Mutating a minibinder against a Streptococcus sobrinus nuclease family protein

The target is a PD-(D/E)XK nuclease superfamily protein from Streptococcus sobrinus.

Target sequence: MIKRRGFDVYRDDKFVGKIVPHTRFYDWLKENNLENTNAKQWDPDECFINYENKTVYIIEKKWQQTSGSVDEKLFGFGNKRRLYQRILDSVEDPFSVQFVFVGNDFFKQKSYRNYFEMLRGDGVKIMIDEYDMVYFGLY

Starting minibinder: QQFLKSPDDDEEIDEVFALLEDSFDDPKIRRYALFVLFGLLSLLDSAPSLSLEDKKELAREVKEVLEKYPDDNPSVVYRKVDEIFEKYREKARQ

Predicted starting complex, target first:
Amino acid sequence: MIKRRGFDVYRDDKFVGKIVPHTRFYDWLKENNLENTNAKQWDPDECFINYENKTVYIIEKKWQQTSGSVDEKLFGFGNKRRLYQRILDSVEDPFSVQFVFVGNDFFKQKSYRNYFEMLRGDGVKIMIDEYDMVYFGLY
Amino acid sequence: QQFLKSPDDDEEIDEVFALLEDSFDDPKIRRYALFVLFGLLSLLDSAPSLSLEDKKELAREVKEVLEKYPDDNPSVVYRKVDEIFEKYREKARQ
Repeated sequence: MIKRRGFDVYRDDKFVGKIVPHTRFYDWLKENNLENTNAKQWDPDECFINYENKTVYIIEKKWQQTSGSVDEKLFGFGNKRRLYQRILDSVEDPFSVQFVFVGNDFFKQKSYRNYFEMLRGDGVKIMIDEYDMVYFGLY
Repeated sequence: QQFLKSPDDDEEIDEVFALLEDSFDDPKIRRYALFVLFGLLSLLDSAPSLSLEDKKELAREVKEVLEKYPDDNPSVVYRKVDEIFEKYREKARQ
């Protein structure tokens, strides 16, 4: 059973991690003595921080056809993952960063196939019409 | 001061989430758990002007969609839930 109390997420009454709204990611960094060293503050759309496997899941969600700028955003995700990881690497025993694209069925079009193969090669997880709970370490 | 403060003392918000969390015991529905948790938390954090009753009705509407359409195409379920979120965002802006 998945339950929420504040930003905290529990599975069968055991704390697993935190769901972090897009405006609060940098607050979490400060709580962990981490500071944004990048030239720009990139707010993730959603963030899940799993304390059981020490992983920060940065989630970019694209729902519907926000067409004109989508390709540019996709191109940058691999580098964003690396830059988020550099922030976390400033302490000993850091959390790992996983970067996740979550799209609706619009993105099942063949025209996105090559972009997604590139993203997978850059270490980005692709989810279409789902949040894969096993991948997030919730099941 | 804790920058990412857990709203552990916000019993109002916890009450709203409790209205739909039992639905996540059903394997067919729990696939939507993170989507619902993220969406609801983001909306409630960004729209404090919604009344408690509006927040509860939002949660009930989401619950109804999840329980009525558990075998439907996930894109349809996600769209129906997202339409509910947008309805209440618009209400909060008024």

All structures and binding changes here are computed predictions, not measurements.

The first trial is F35I. With this mutation, the modelled complex seems more loosely bound. In the binder's second helix, F35 rests against the target's W63 and Y131, whereas isoleucine reaches only Y131. A stiff, branched side chain may suit this aromatic surface less well than a flat ring. The starting design remains the current lead.

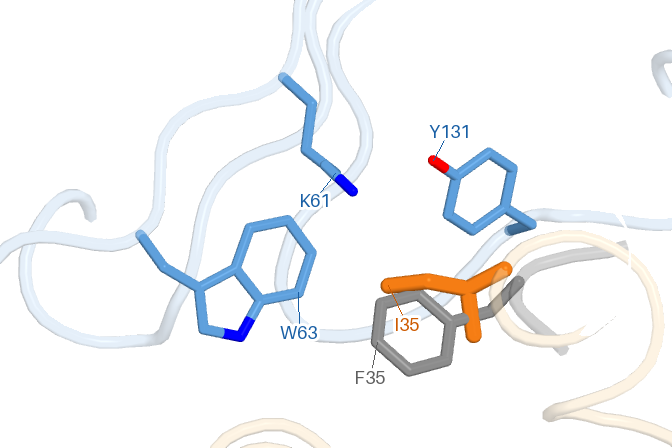
F35I beside target K61, W63 and Y131, with the old side chain gray, the new one orange and target residues blue. These views use one predicted model apiece and draw its polar contacts as dashes; only those that persist from model to model count as bonds in the text.

Given D8E and L41F, the binder is predicted to bind worse. Position 8, in the first helix, goes from grazing the target to having no stable contact. L41, in the second, lies against target F7, I19 and P21, and phenylalanine trades P21 for R4. The ring may be too bulky, though either mutation could be responsible. Neither is kept.

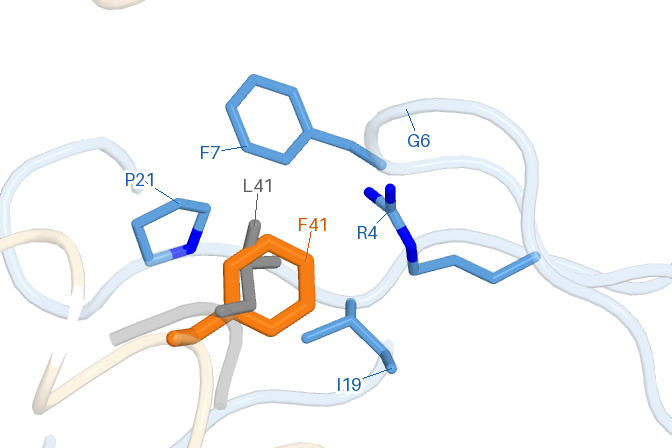
L41F with target R4, G6, F7, I19 and P21.

Together, F35K and N73Q likely leave complex formation unaffected. Lysine keeps contact with target Y131 but loses W63 and brings a positive charge near target K61, while loop position 73 gives up a faint contact with target D129. These contacts do not explain why the pair is tolerated. The current lead stands.

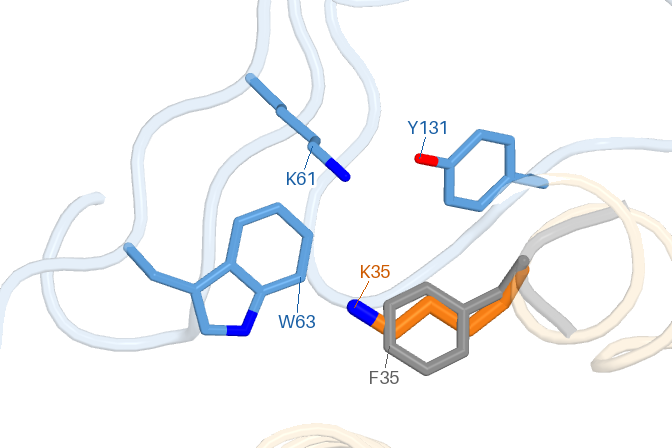
F35K with target K61, W63 and Y131.

With D8G, the predicted complex seems about as tightly bound. The aspartate only brushes target R5 and G6, so removing it presumably sacrifices little. The mutation is not adopted.

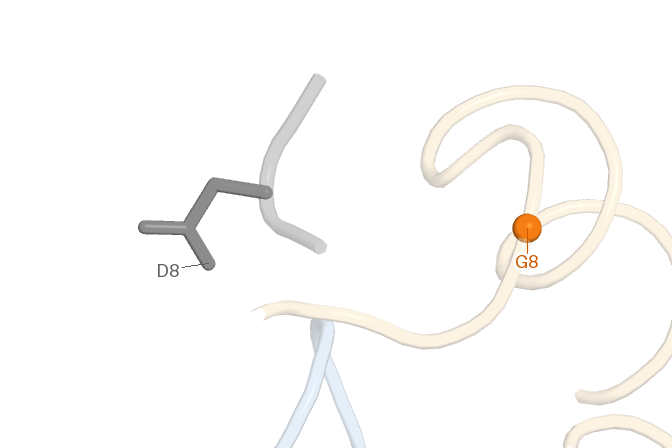
D8G, with the old binder laid onto the new pose and no target residue close enough to draw.

If the binder receives Q2M and S75A, it is expected to bind much as before. Position 2, in the N-terminal loop, shifts its light touch from target E31 to D27. In the fourth helix, S75 hydrogen-bonds to target D105 and D129, and alanine loses those bonds. They may be worth little because water can replace them. Both mutations are set aside.

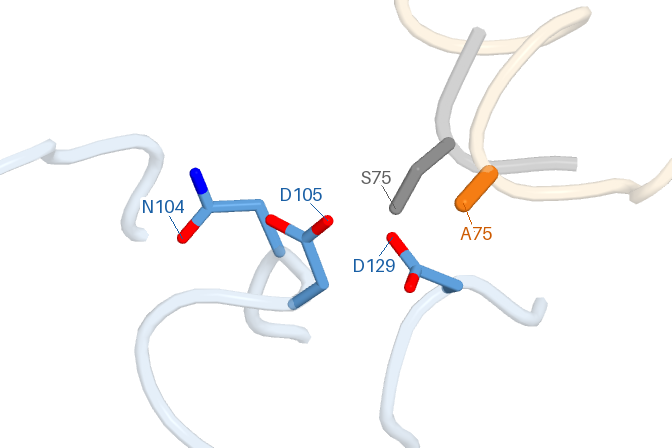
S75A with target N104, D105 and D129.

The pair F3Y and S6G likely makes no real difference to complex formation. In the N-terminal loop, tyrosine covers target D27, K30 and E31 as phenylalanine does, though the backbone hydrogen bond to E31 disappears. Glycine drops only glancing contacts with target G6 and F7. Similar rings seem to do similar work here, and the current lead is unchanged.

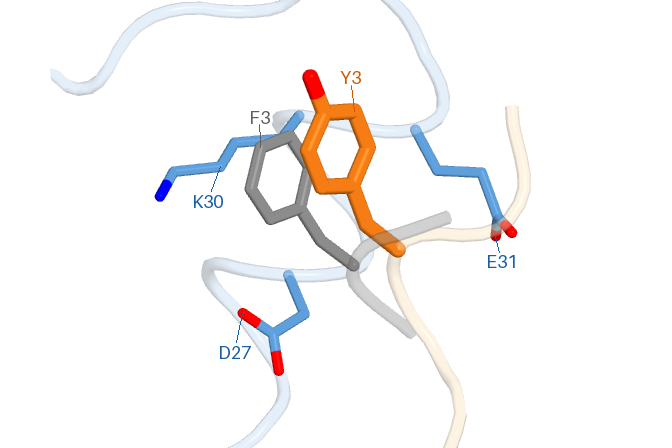
F3Y with target D27, K30 and E31.

With I13L and R31A, the computed complex appears to hold together about equally well. L13, in the first helix, gains a backbone hydrogen bond to target R4. Position 31, in the second, only skims target Y131 either way, and alanine no longer reaches E130. Neither original residue is much engaged, which may explain the indifference. The pair is dropped.

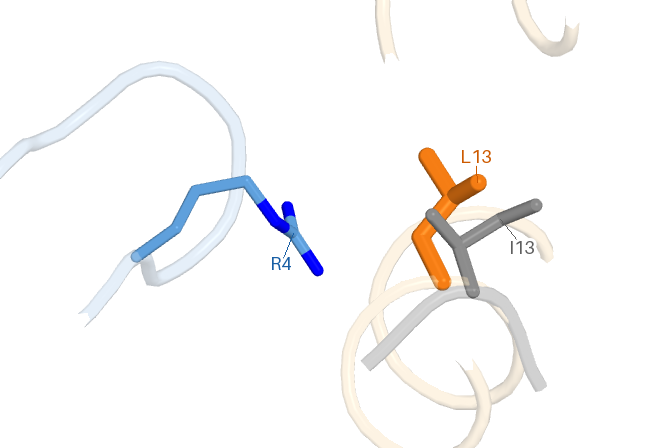
I13L with target R4.

A binder carrying P7I is predicted to bind no differently. At the start of the first helix, proline contacts target G6 and F7, while isoleucine contacts only F7. One nonpolar side chain apparently stands in for another, and P7 stays.

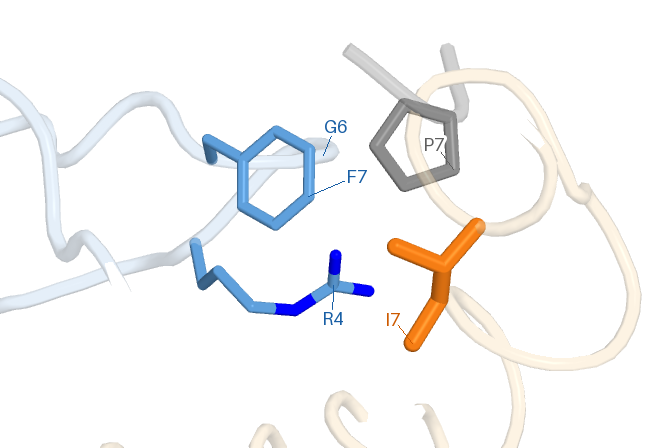
P7I with target R4, G6 and F7.

Combining D10L and E21D likely favors complex formation. Both sit in the first helix. D10 has no lasting contact, but leucine settles against target F7. Shortening E21 removes its contact with target K3 and its hydrogen bond to the R4 backbone. Meanwhile, binder F3 leaves target D27 and K30 for K18, P21 and R24. The new hydrophobic contact is a plausible source of the gain, but neither mutation is tested alone. Both enter the current lead.

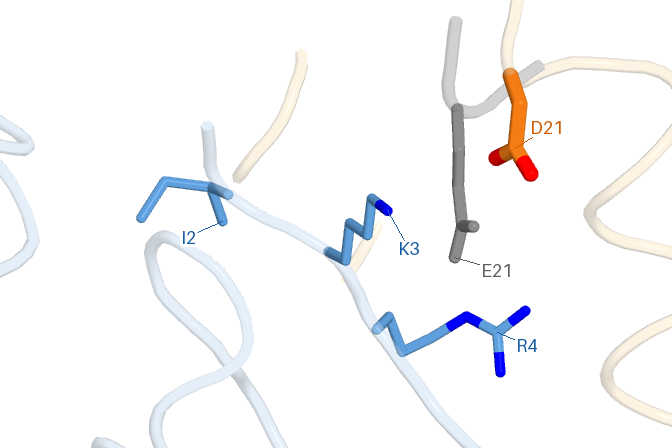
E21D with target I2, K3 and R4.

With D14Y and L41K, the predicted complex seems far more loosely bound, and the model cannot place the binder reliably. In the current lead, D14 forms a salt bridge with target R4 and a hydrogen bond to the G6 backbone, while L41 nestles against target R4, F7 and I19. The pair probably both breaks a charge pairing and forces a charge into a largely hydrophobic patch. It is discarded.

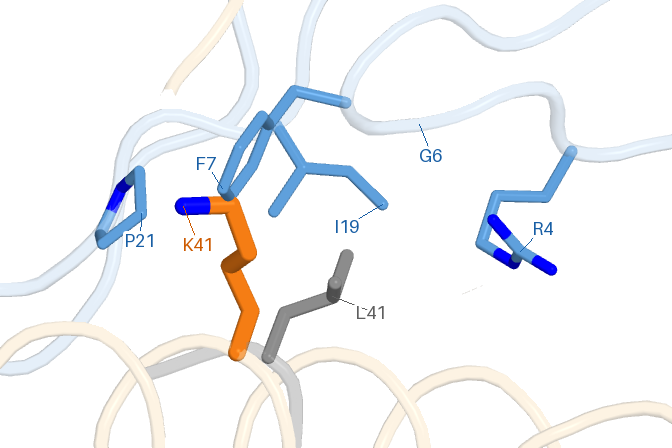
L41K, laid onto the earlier design's pose, with target R4, G6, F7, I19 and P21.

If the binder is given L37I, it is predicted to bind better. In the second helix, leucine presses against target R4 and I19, whereas isoleucine only grazes them, and binder S42 gains contact with target P21. Easing a crowded spot may let the helix seat better, although the contacts alone do not settle this. L37I joins the current lead.

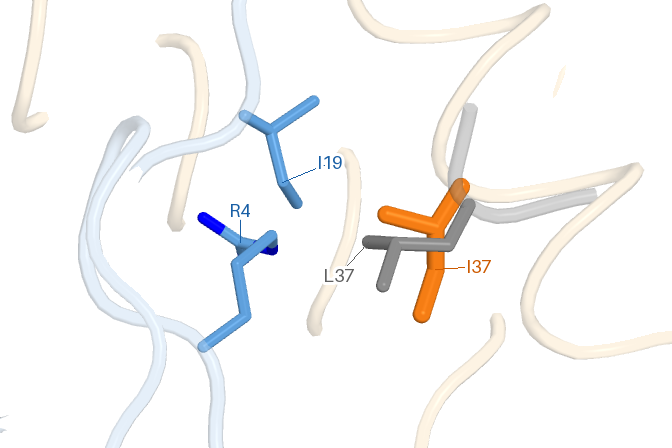
L37I with target R4 and I19.

S42L likely disfavors complex formation. This second-helix serine touches target P21 and hydrogen-bonds to the H22 backbone. Leucine spreads across P21, H22 and E46 but cannot make that bond, and hydrogen bonds from binder R31 and N73 also vanish. A small polar residue appears to fit better, so S42 stays.

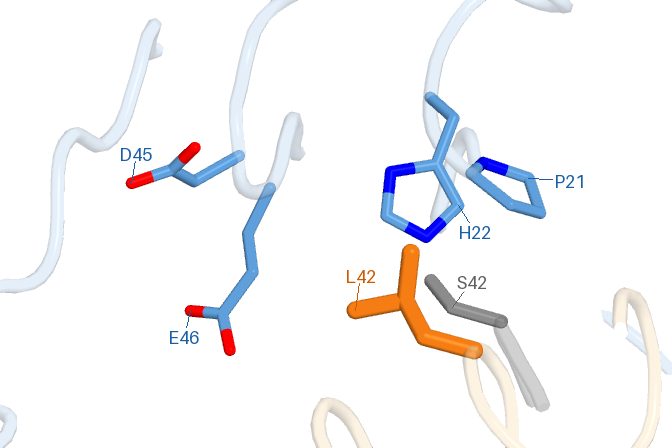
S42L with target P21, H22, D45 and E46.

With F17E and F35I, the modelled complex seems much less tightly bound. In the first helix, F17 lies against target R4, and glutamate keeps that contact while adding a salt bridge. I35 this time touches both target W63 and Y131, so the contacts hardly explain the drop. F35I alone was unfavorable in the starting design, and losing the ring at 17 may add to the cost. Neither is retained.

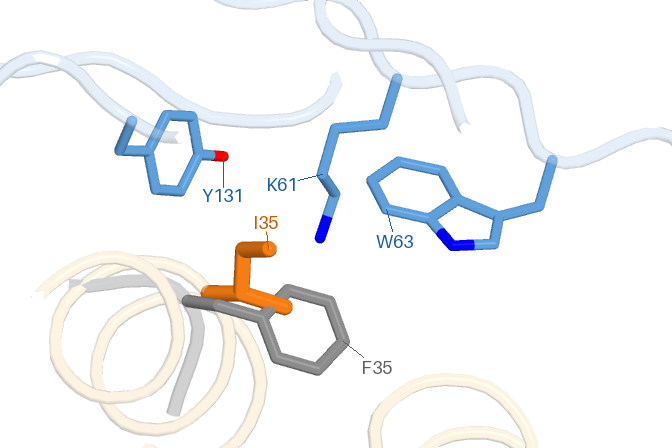
F35I with target K61, W63 and Y131.

Given G39R and L40Q, the binder is expected to bind far worse. G39, in the second helix, lies just within reach of target E46. Arginine forms a salt bridge there but also presses against the like-charged target K61. Position 40 has no stable target contact before or after, so any harm there may come through the binder's own fold. The current lead is kept.

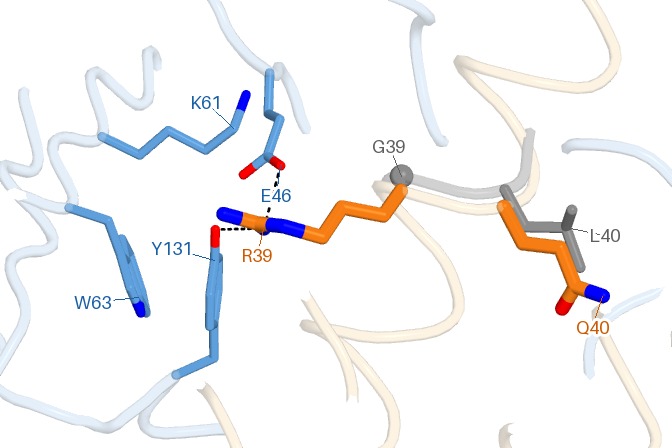
G39R and L40Q with target E46, K61, W63 and Y131.

F35H with L40Q likely disfavors complex formation strongly. The smaller, more polar histidine keeps target Y131 but loses W63, and the binder shifts on the target. Q40 again makes no lasting contact. Its presence in both of these weakened designs casts suspicion on it without isolating its effect. The pair is rejected.

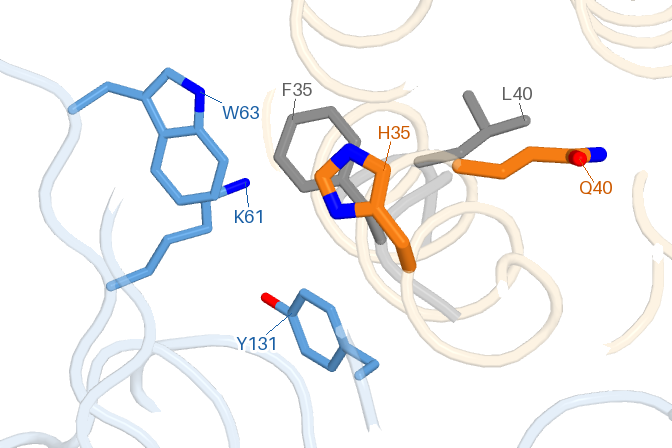
F35H and L40Q with target K61, W63 and Y131.

With F17Y and L34M, the computed complex appears more loosely bound. Tyrosine still meets target R4, and methionine occupies leucine's pocket among target Y131, M133, F136 and L138. Contacts at these positions do not reveal the cause, though flexible methionine may pay more to be held still. The current lead stays.

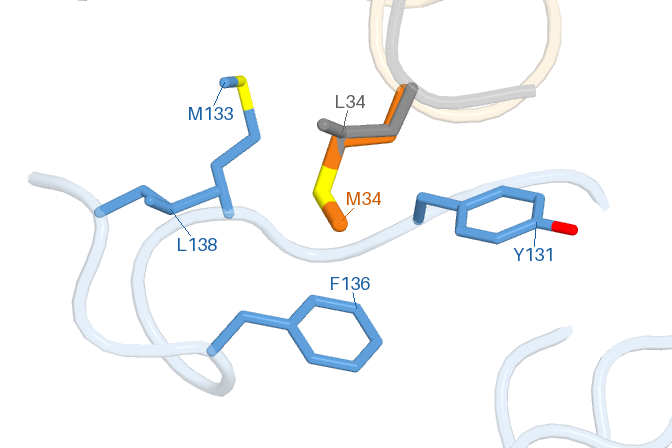
L34M with target Y131, M133, F136 and L138.

If the binder takes N73R, it is expected to bind about the same. This loop residue exchanges a hydrogen bond to target D105 for a salt bridge. The added attraction may be offset by the cost of stripping water from the charges. N73 is retained.

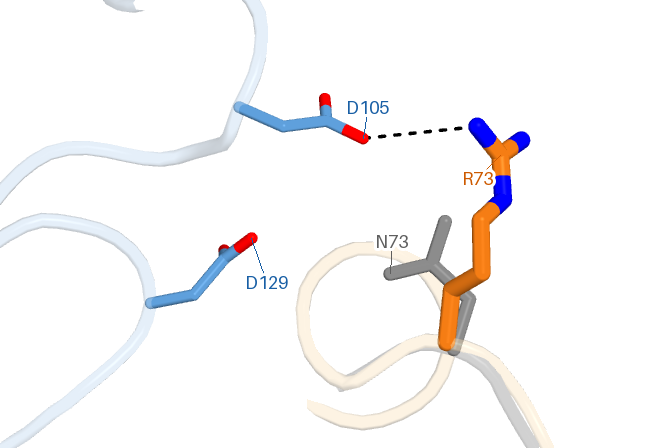
N73R with target D105 and D129.

Q2E likely has little effect on complex formation. In the current lead, Q2 touches target F7 and hydrogen-bonds to its backbone and to D8. Glutamate loses those bonds and sits near the negative D8, but gains a salt bridge to target K18. The effects may cancel, and Q2 stays.

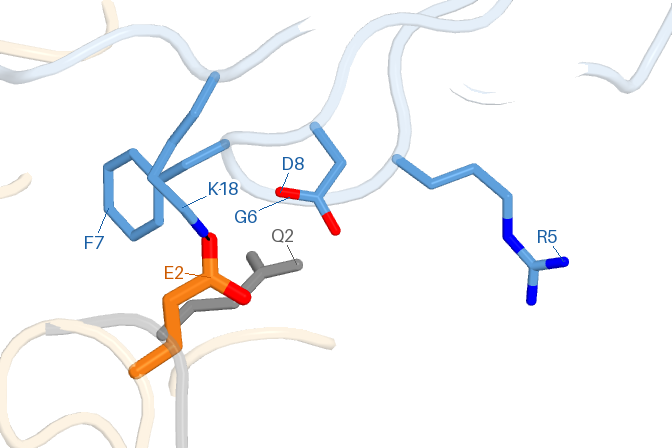
Q2E with target R5, G6, F7, D8 and K18.

With D45P, the modelled complex seems far more loosely bound. Binder D45, in the second helix, touches target P21 and forms a salt bridge with R24. Proline contacts target F7 and P21 but loses the bridge. It also lacks the backbone NH that a helix needs, so distortion probably compounds the loss. It is not kept.

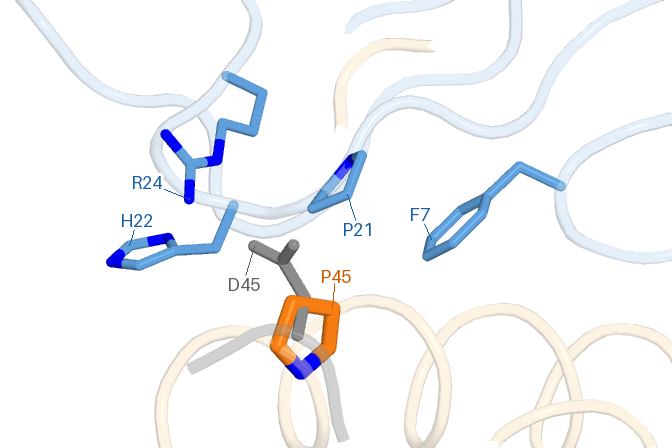
D45P with target F7, P21, H22 and R24.

The best design overall carries D10L, E21D and L37I. It is predicted to bind far better than the starting design, with a confidently modelled interface.

Final sequence: QQFLKSPDDLEEIDEVFALLDDSFDDPKIRRYALFVIFGLLSLLDSAPSLSLEDKKELAREVKEVLEKYPDDNPSVVYRKVDEIFEKYREKARQ

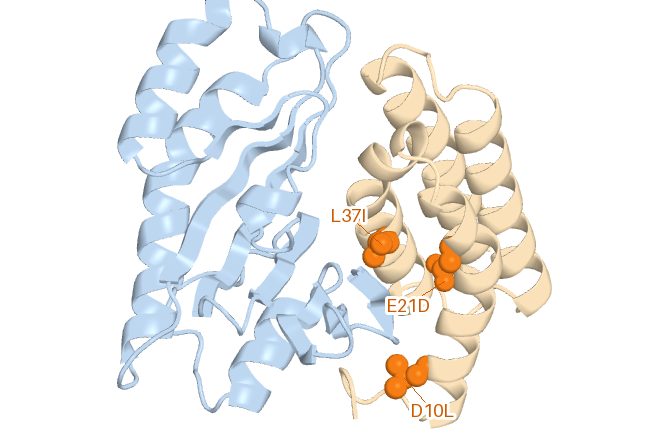
The final complex, with the target pale blue, the binder pale orange and side chains that differ from the start as orange spheres.

For this target, the predictions favor a hydrophobic face on the binder's second helix. L34 fills the pocket around target Y131 and M133, F35 meets W63 and Y131, the unmutated F38 covers I19 and I59, and L41 meets F7 and I19. Isoleucine is preferred to leucine at 37. Nonpolar F3, L10 and I13 gather around target F7, while F17 lies against target R4.

Around this core, the favored design has acidic residues at 14 and 45, facing target R4 and R24, and a small hydrogen-bonding residue at 42. Binder positions 2, 7, 8, 73 and 75 appear more forgiving.

The predictions argue against isoleucine at 35, leucine at 42 and proline at 45. Based only on paired mutations, they also suggest avoiding bulk or charge at 41, arginine at 39 and glutamine at 40. No trial that adds a salt bridge improves predicted binding, so a close fit looks more promising here than extra charge.